# Designing a nanobody against a DNA polymerase

The target is DNA-directed DNA polymerase from Candidatus Thermokryptus mobilis.

Target sequence: MILTMLTRYFTMLWKLYELKKVESDPKKLANSLQISQYHIKEYLYHLSKFKEAEIKNAFKYLIEADELIKTSPVDEKVVLSQMIYKIIAGGV

Starting nanobody, numbered sequentially: QVQLVESGGGSVQAGGSLRLSCAASGSTFIILGTGWYRQAPGKQRELVAAILGDGITHYADFVKGRFTISRDNAKNTVYLQMNSLKPEDTAVYYCKALFLIPGSPPSVPLYWGQGTQVTVSS

Predicted starting complex, target first:
Amino acid sequence: MILTMLTRYFTMLWKLYELKKVESDPKKLANSLQISQYHIKEYLYHLSKFKEAEIKNAFKYLIEADELIKTSPVDEKVVLSQMIYKIIAGGV
Amino acid sequence: QVQLVESGGGSVQAGGSLRLSCAASGSTFIILGTGWYRQAPGKQRELVAAILGDGITHYADFVKGRFTISRDNAKNTVYLQMNSLKPEDTAVYYCKALFLIPGSPPSVPLYWGQGTQVTVSS
């Protein structure tokens, strides 16, 4: 499920963003997030390309899409397409 | 692994044209959507254009018909054709793409390229 995988991805970025405020050691960050030493370097690189607001907005779009699909008689394909655009466009 | 590489940047005079490329490479993947951003020194990063997997395109208002986003699926490459360039278009241009990577389980990563510099002189 694209929604589930994107939610996992941005949840990881958000957790890393918060953890980086109090921990700078990539090994400890990787252990806290339960990911490999290879993946922590990739996530840190991705995080460096996002502003805080962009991460928060992506997560917001994912939550909004999930809520619409679960609570409304909407076309899931339309909701997901709009969500993908919003995520790619970023939260600027 | 999957990589995005931007190319086609450079220096041109005002009124000139450039075509940027965002090439995806690596093992098997599907691109769900690709966007171009730009960031000028001291400014916020801003969306320029996006093209979704279904072919739908989106443009920022400042583009005003000067740029065209397109896709070549055979090459896994998205292009940004930039015409009538202005000094205010000077920025580092980044591509960002959302991938679907098959597997057990499949993954849906979002990757940025490293960026390509565009400089427009008056």

All structures and binding changes here are computed predictions rather than laboratory measurements.

## CDR1 and its partner loops

What happens when the binder changes L to I at position 32 in CDR1 and L to D at position 110 in CDR3?

Prediction: The candidate is a poorer predicted binder, with no reliable pose. Originally, L32 rests against target I2, and L110 against target Y9 and F50. Aspartate may suit that aromatic pocket badly, though neither substitution is tested alone.

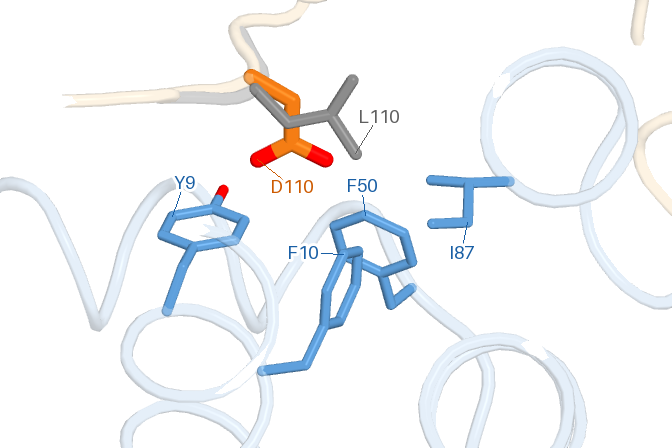
L to D at position 110, overlaid on the earlier pose near Y9 and F50, with the old side chain gray, the new orange and target residues blue. Only one of the repeated predictions is pictured each time, with dashes for its possible hydrogen bonds; the discussion ignores those that don't recur across predictions.

How about L to K at position 32, G to S at 33 and, in CDR3, K to Y at 96?

Prediction: This too is a poorer predicted binder, and its placement is uncertain. It alters the leucine against target I2, the glycine grazing target I88 and the lysine hydrogen-bonded to I88's backbone. Any could be responsible.

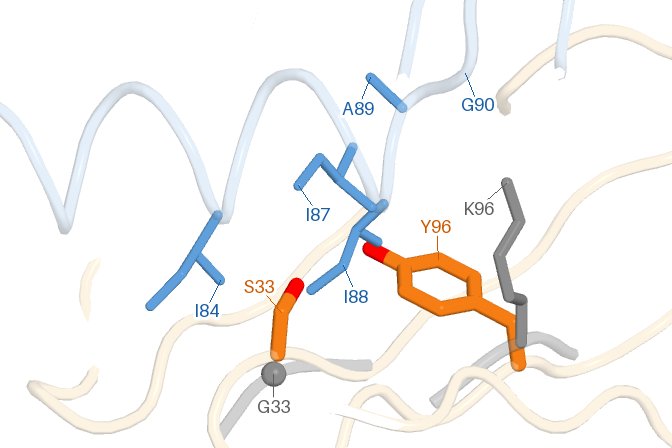
K to Y at position 96 and G to S at 33, overlaid on the earlier pose near I88.

Suppose we combine G to S at position 33, A to G at 50 in CDR2 and S to R at 107 in CDR3?

Prediction: A poorer predicted binder results, again without a trustworthy pose. G33 and S107 only brush target I88 and M5, whereas A50 packs against target Y85 with a methyl group that glycine lacks.

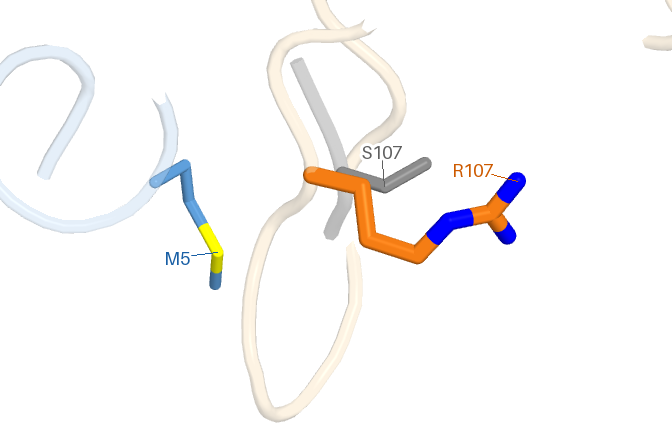
S to R at position 107, overlaid on the earlier pose beside M5.

What follows from G to P at position 33 and Y to H at 111 in CDR3?

Prediction: The pair makes a poorer predicted binder that cannot be placed confidently. Y111 originally hydrogen-bonds to target E42 and lies against H46. Proline might also strain CDR1, so the cause stays open.

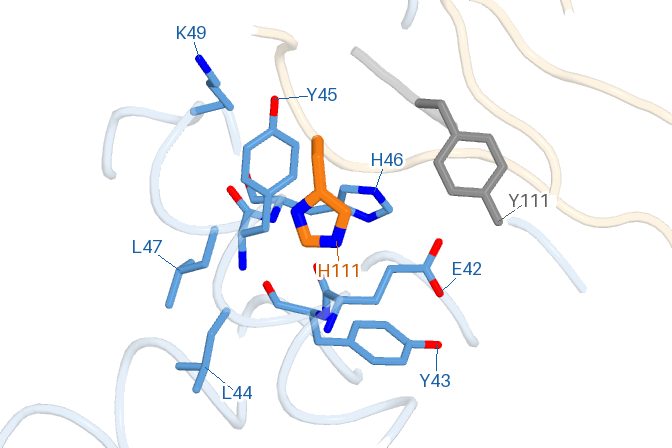
Y to H at position 111, overlaid on the earlier pose near E42 and H46.

## Along CDR3

What do K to R at position 96 and P to F at 109 do?

Prediction: This is a far better predicted binder and becomes the working design. Where K96 bonded to the backbone of target I88, R96 packs against F50 and forms a salt bridge with E54, plausibly helped by its longer reach. P109 had no steady partner, while F109 meets the rings of target Y9 and H46. Either substitution could contribute.

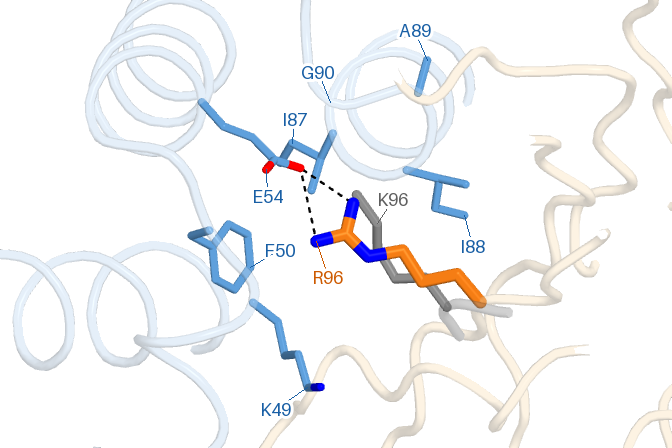
K to R at position 96, with F50, E54 and I88.

And P to H at position 106?

Prediction: Histidine gives a poorer predicted binder. P106 lies on target M5, its backbone bonded to R8. H106 instead meets target I35, H39 and Y43, hydrogen-bonding to the last. Perhaps these cannot replace the M5 contact or proline's rigidity.

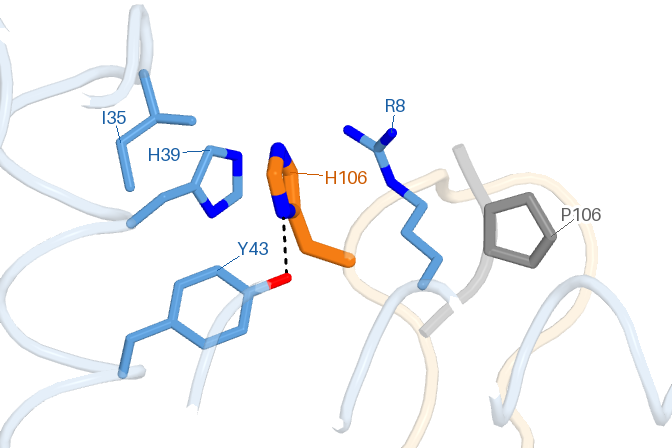
P to H at position 106, with the old binder overlaid on the new pose, near R8, I35, H39 and Y43.

Now consider L to R at position 32, T to A at 34 in CDR1 and L to T at 110?

Prediction: The candidate is a far poorer predicted binder, with no dependable pose. T34 merely skims target I88, but L32 covers I2, and L110 covers F50 while its backbone bonds to Y9 and H46. Polar replacements may suit those greasy surfaces poorly.

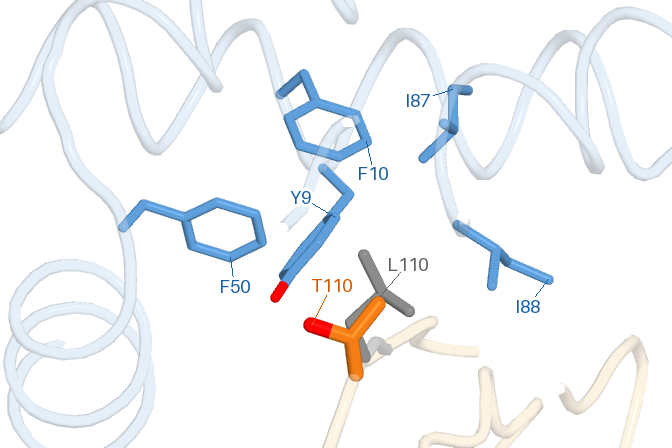
L to T at position 110, near Y9 and F50.

Where does Y to N at position 111 leave us?

Prediction: With a comparable predicted binder, so the working design stands. Tyrosine's bond to target E42 and packing on H46 give way to a faint touch on Y45, suggesting that they are dispensable here.

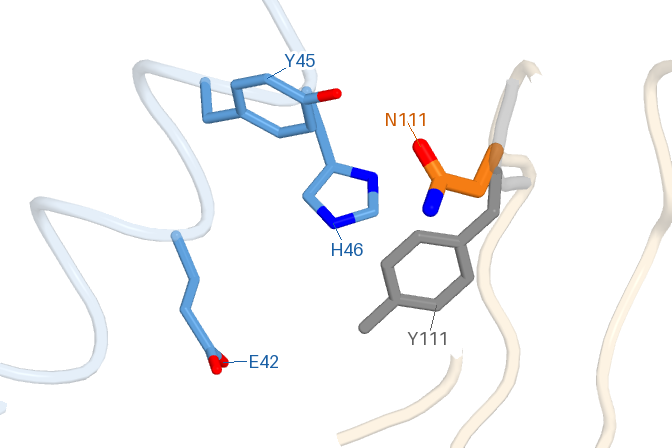
Y to N at position 111, with E42, Y45 and H46.

## CDR2 and the CDR3 contacts

What about I to L at position 56 in CDR2?

Prediction: It is neither a better nor a poorer predicted binder, and is not kept. Isoleucine grazes target S81, and leucine grazes S81 and Q82, as fits a peripheral position.

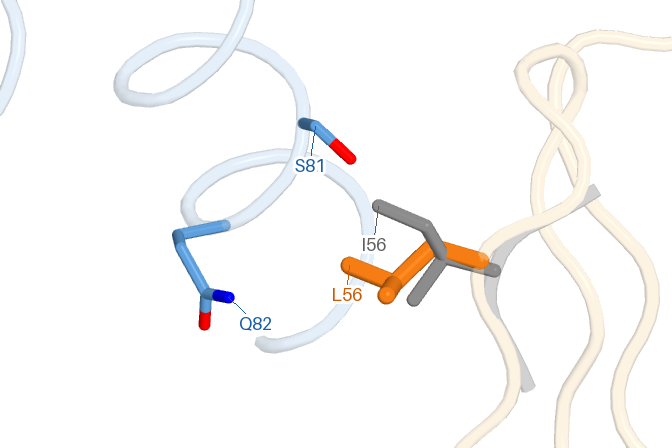
I to L at position 56, beside S81 and Q82.

What is the effect of L to P at position 98 in CDR3?

Prediction: This single substitution makes a far poorer predicted binder. L98 spans target L6, I84 and I88, whereas proline reaches only I88. It probably leaves this hydrophobic patch underfilled and may distort the loop.

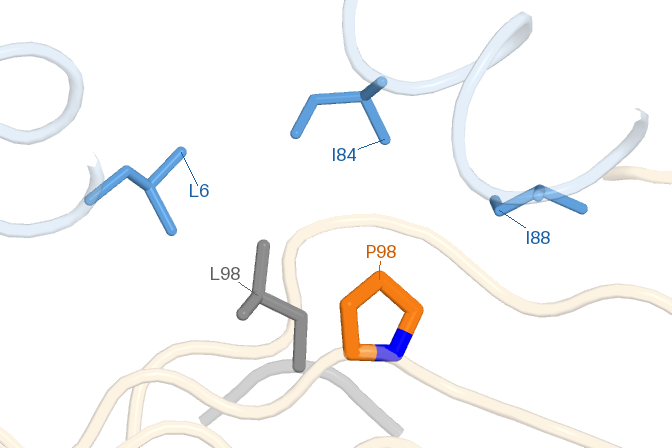
L to P at position 98, with L6, I84 and I88.

How does F to G at position 109 fare?

Prediction: It is a better predicted binder and the new working design. Glycine scarcely touches target Y9 and H46, where phenylalanine packed, and binder P106 loses its bond to target R8. However, binder V108 now packs against Y9, and Y111 bonds to H46. The neighbors may be compensating.

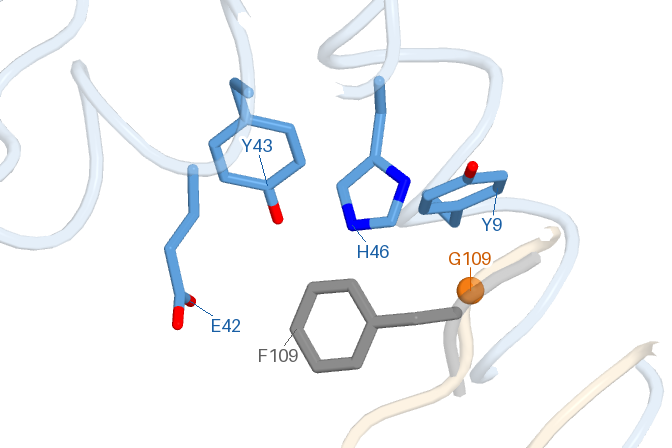
F to G at position 109, with Y9 and H46.

What if we make T to S at position 28 in CDR1, R to K at 96 and G to P at 109?

Prediction: We get a far poorer predicted binder. Neither residue at 28 holds the target. K96 keeps the bond to target I88 but loses the E54 salt bridge. P109 packs against target H46, while neighboring L110 loses its backbone bonds to Y9 and H46. Both losses could matter.

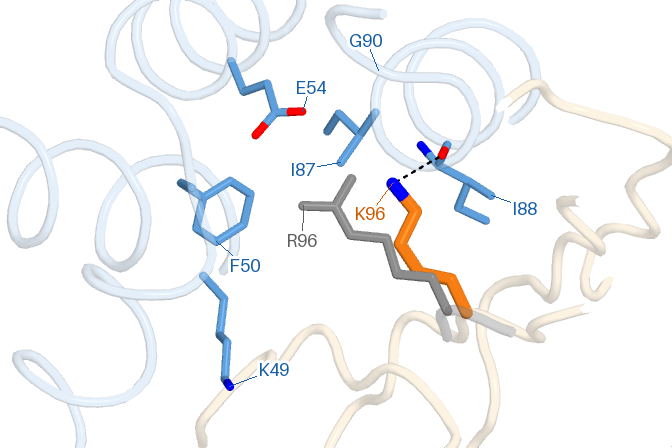
R to K at position 96, with E54 and I88.

## The tip and flank of CDR3

What comes of P to R at position 105, V to I at 108 and G to F at 109?

Prediction: The trio is a poorer predicted binder. Where P105 brushed target R8, R105 puts positive charge beside it. I108 retains target M5 and L6 but trades Y9 for I2, and F109 packs against Y9, E42 and H46. Repulsion or crowding may outweigh that packing.

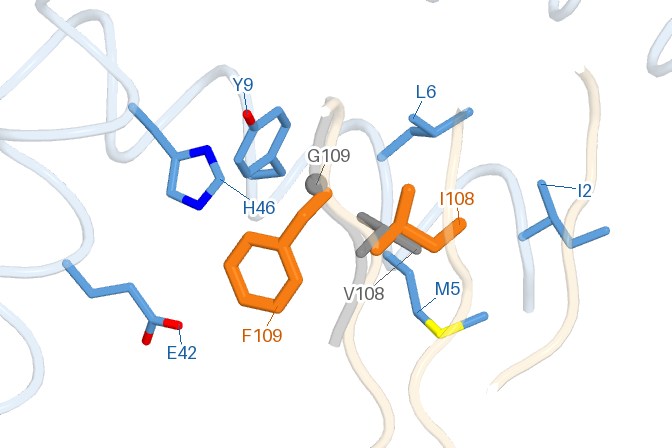
V to I at position 108 and G to F at 109, with I2, M5, L6, Y9, E42 and H46.

And P to R at position 105 and G to F at 109, with Y to Q at 111?

Prediction: This is a better predicted binder and takes over as the working design. R105 has no stable contact, F109 packs against target Y9 and H46, and Q111 only skims Y45 and H46, where tyrosine packed. The contacts do not clearly explain the gain. Compared with the previous candidate, keeping V108, introducing Q111 or both make the difference.

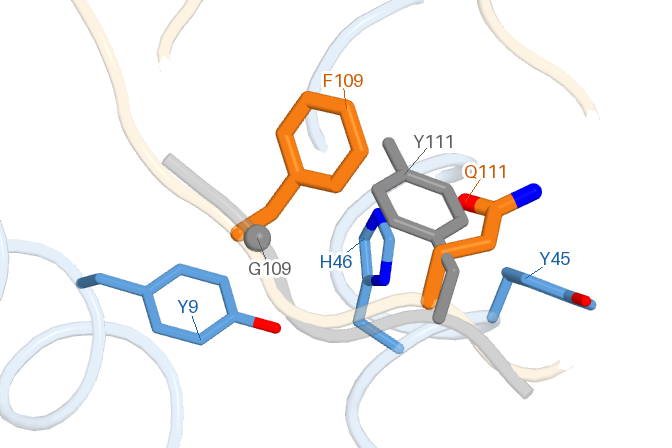
Y to Q at position 111 and G to F at 109, with Y9, Y45 and H46.

## Across the three loops

How do L to Y at position 32, T to A at 34 and S to F at 107 perform?

Prediction: Together they make a far poorer predicted binder. Y32 keeps target I2 and adds I84, while positions 34 and 107 still just brush I88 and M5. These contacts leave the decline unexplained.

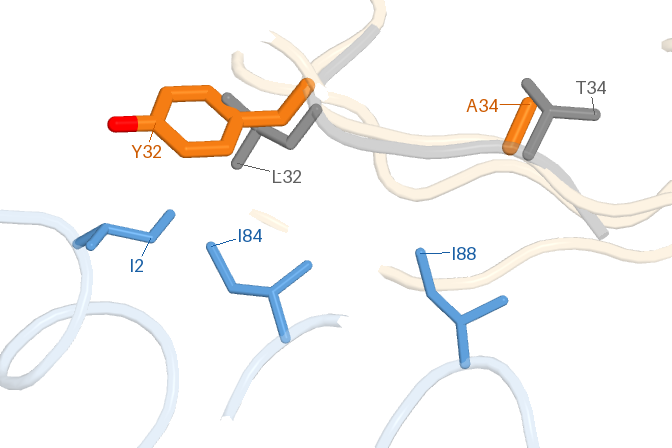
L to Y at position 32 and T to A at 34, with I2, I84 and I88.

What does H to V at position 58 in CDR2 bring?

Prediction: A poorer predicted binder. Both side chains pack against target Y85, but histidine's flat ring may fit the tyrosine better than branched valine does.

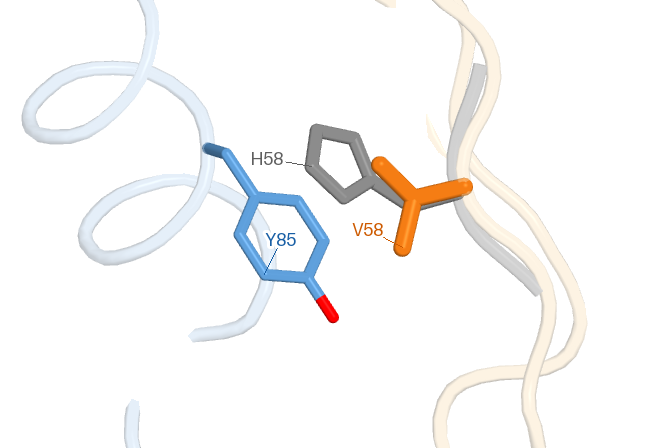
H to V at position 58, beside Y85.

What if H to V at position 58 comes with R to K at 96?

Prediction: Now the candidate is a far poorer predicted binder. V58 still meets target Y85, but K96 exchanges F50 and the E54 salt bridge for I88. The drop exceeds that with valine alone, which supports arginine at 96.

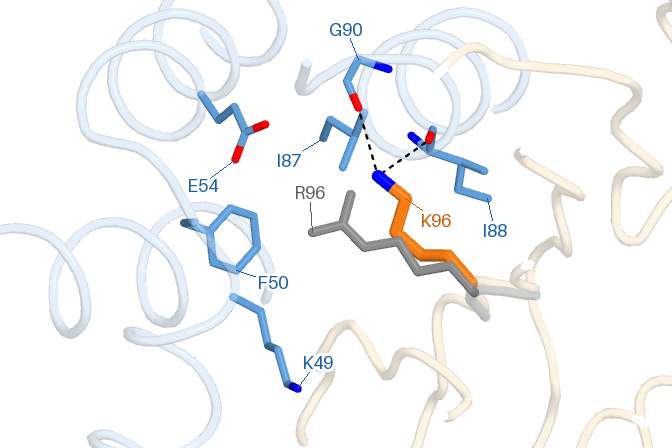
R to K at position 96, with F50, E54 and I88.

What about T to L at position 34, H to W at 58 and L to N at 110?

Prediction: This is a far poorer predicted binder whose pose is unresolved. Larger side chains might crowd target I88 and Y85, while polar asparagine replaces the leucine against F50. Their effects cannot be separated.

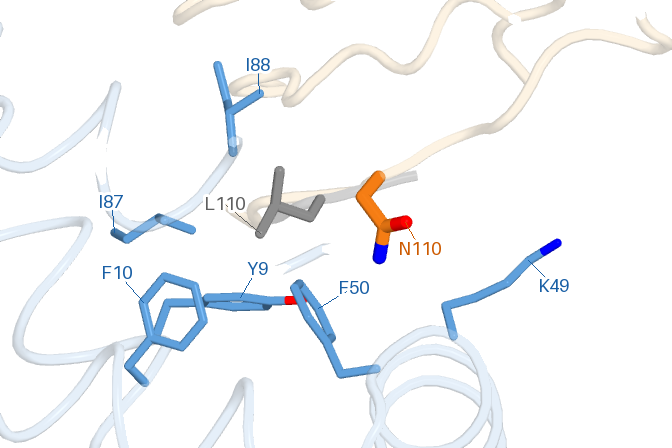
L to N at position 110, near Y9 and F50.

What happens with P to E at position 106, S to A at 107 and L to P at 110?

Prediction: The result is a far poorer predicted binder, and the pose shifts. Position 106 leaves target M5 and brings negative charge near E42. A107 gains target L6, but P110 loses the F50 packing and the backbone bonds to Y9 and H46. Proline lacks a backbone NH, which may contribute.

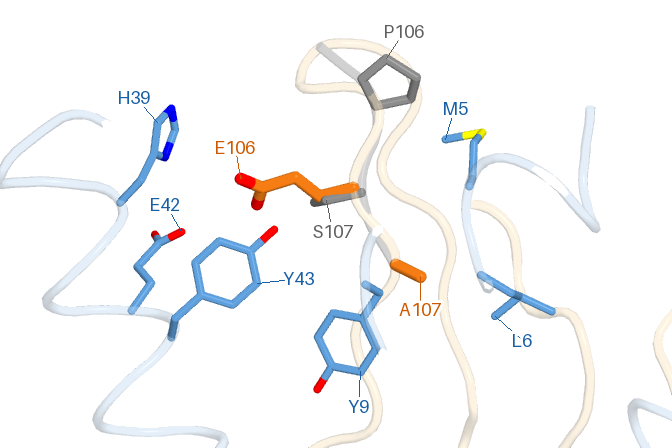
P to E at position 106 and S to A at 107, with the old binder overlaid on the new pose, near M5, L6 and E42.

## The whole interface

The best design carries R96, R105, F109 and Q111. It is a far better predicted binder than the start, with a confidently modelled interface.

Final sequence: QVQLVESGGGSVQAGGSLRLSCAASGSTFIILGTGWYRQAPGKQRELVAAILGDGITHYADFVKGRFTISRDNAKNTVYLQMNSLKPEDTAVYYCRALFLIPGSRPSVFLQWGQGTQVTVSS

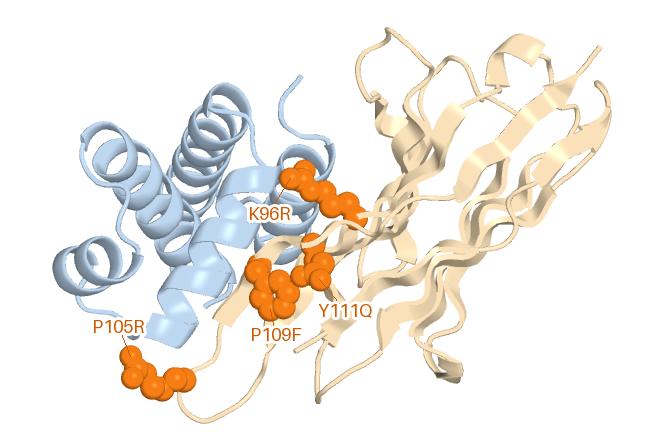
The final complex, with the target pale blue, the binder pale orange and side chains that differ from the start as orange spheres.

The predictions favor hydrophobic coverage of the target's helices, with a salt bridge alongside. The clearest preferences are binder L98 against target L6 and I84, R96 against F50 and E54, P106 on M5, and H58 on Y85. Binder L47, A50 and L52 also surround Y85, while Y37 meets I88.

Keeping L32 on target I2, V108 on M5 and L6, and L110 on F50 also looks favorable, although these are only changed in combinations. Position 109 accepts phenylalanine or glycine depending on its neighbors, and 111 tolerates a polar amide.

The predictions argue against proline at 98, lysine at 96, histidine at 106 and valine at 58. More tentatively, they discourage polar residues or proline at 110, and like charges close to target R8 or E42.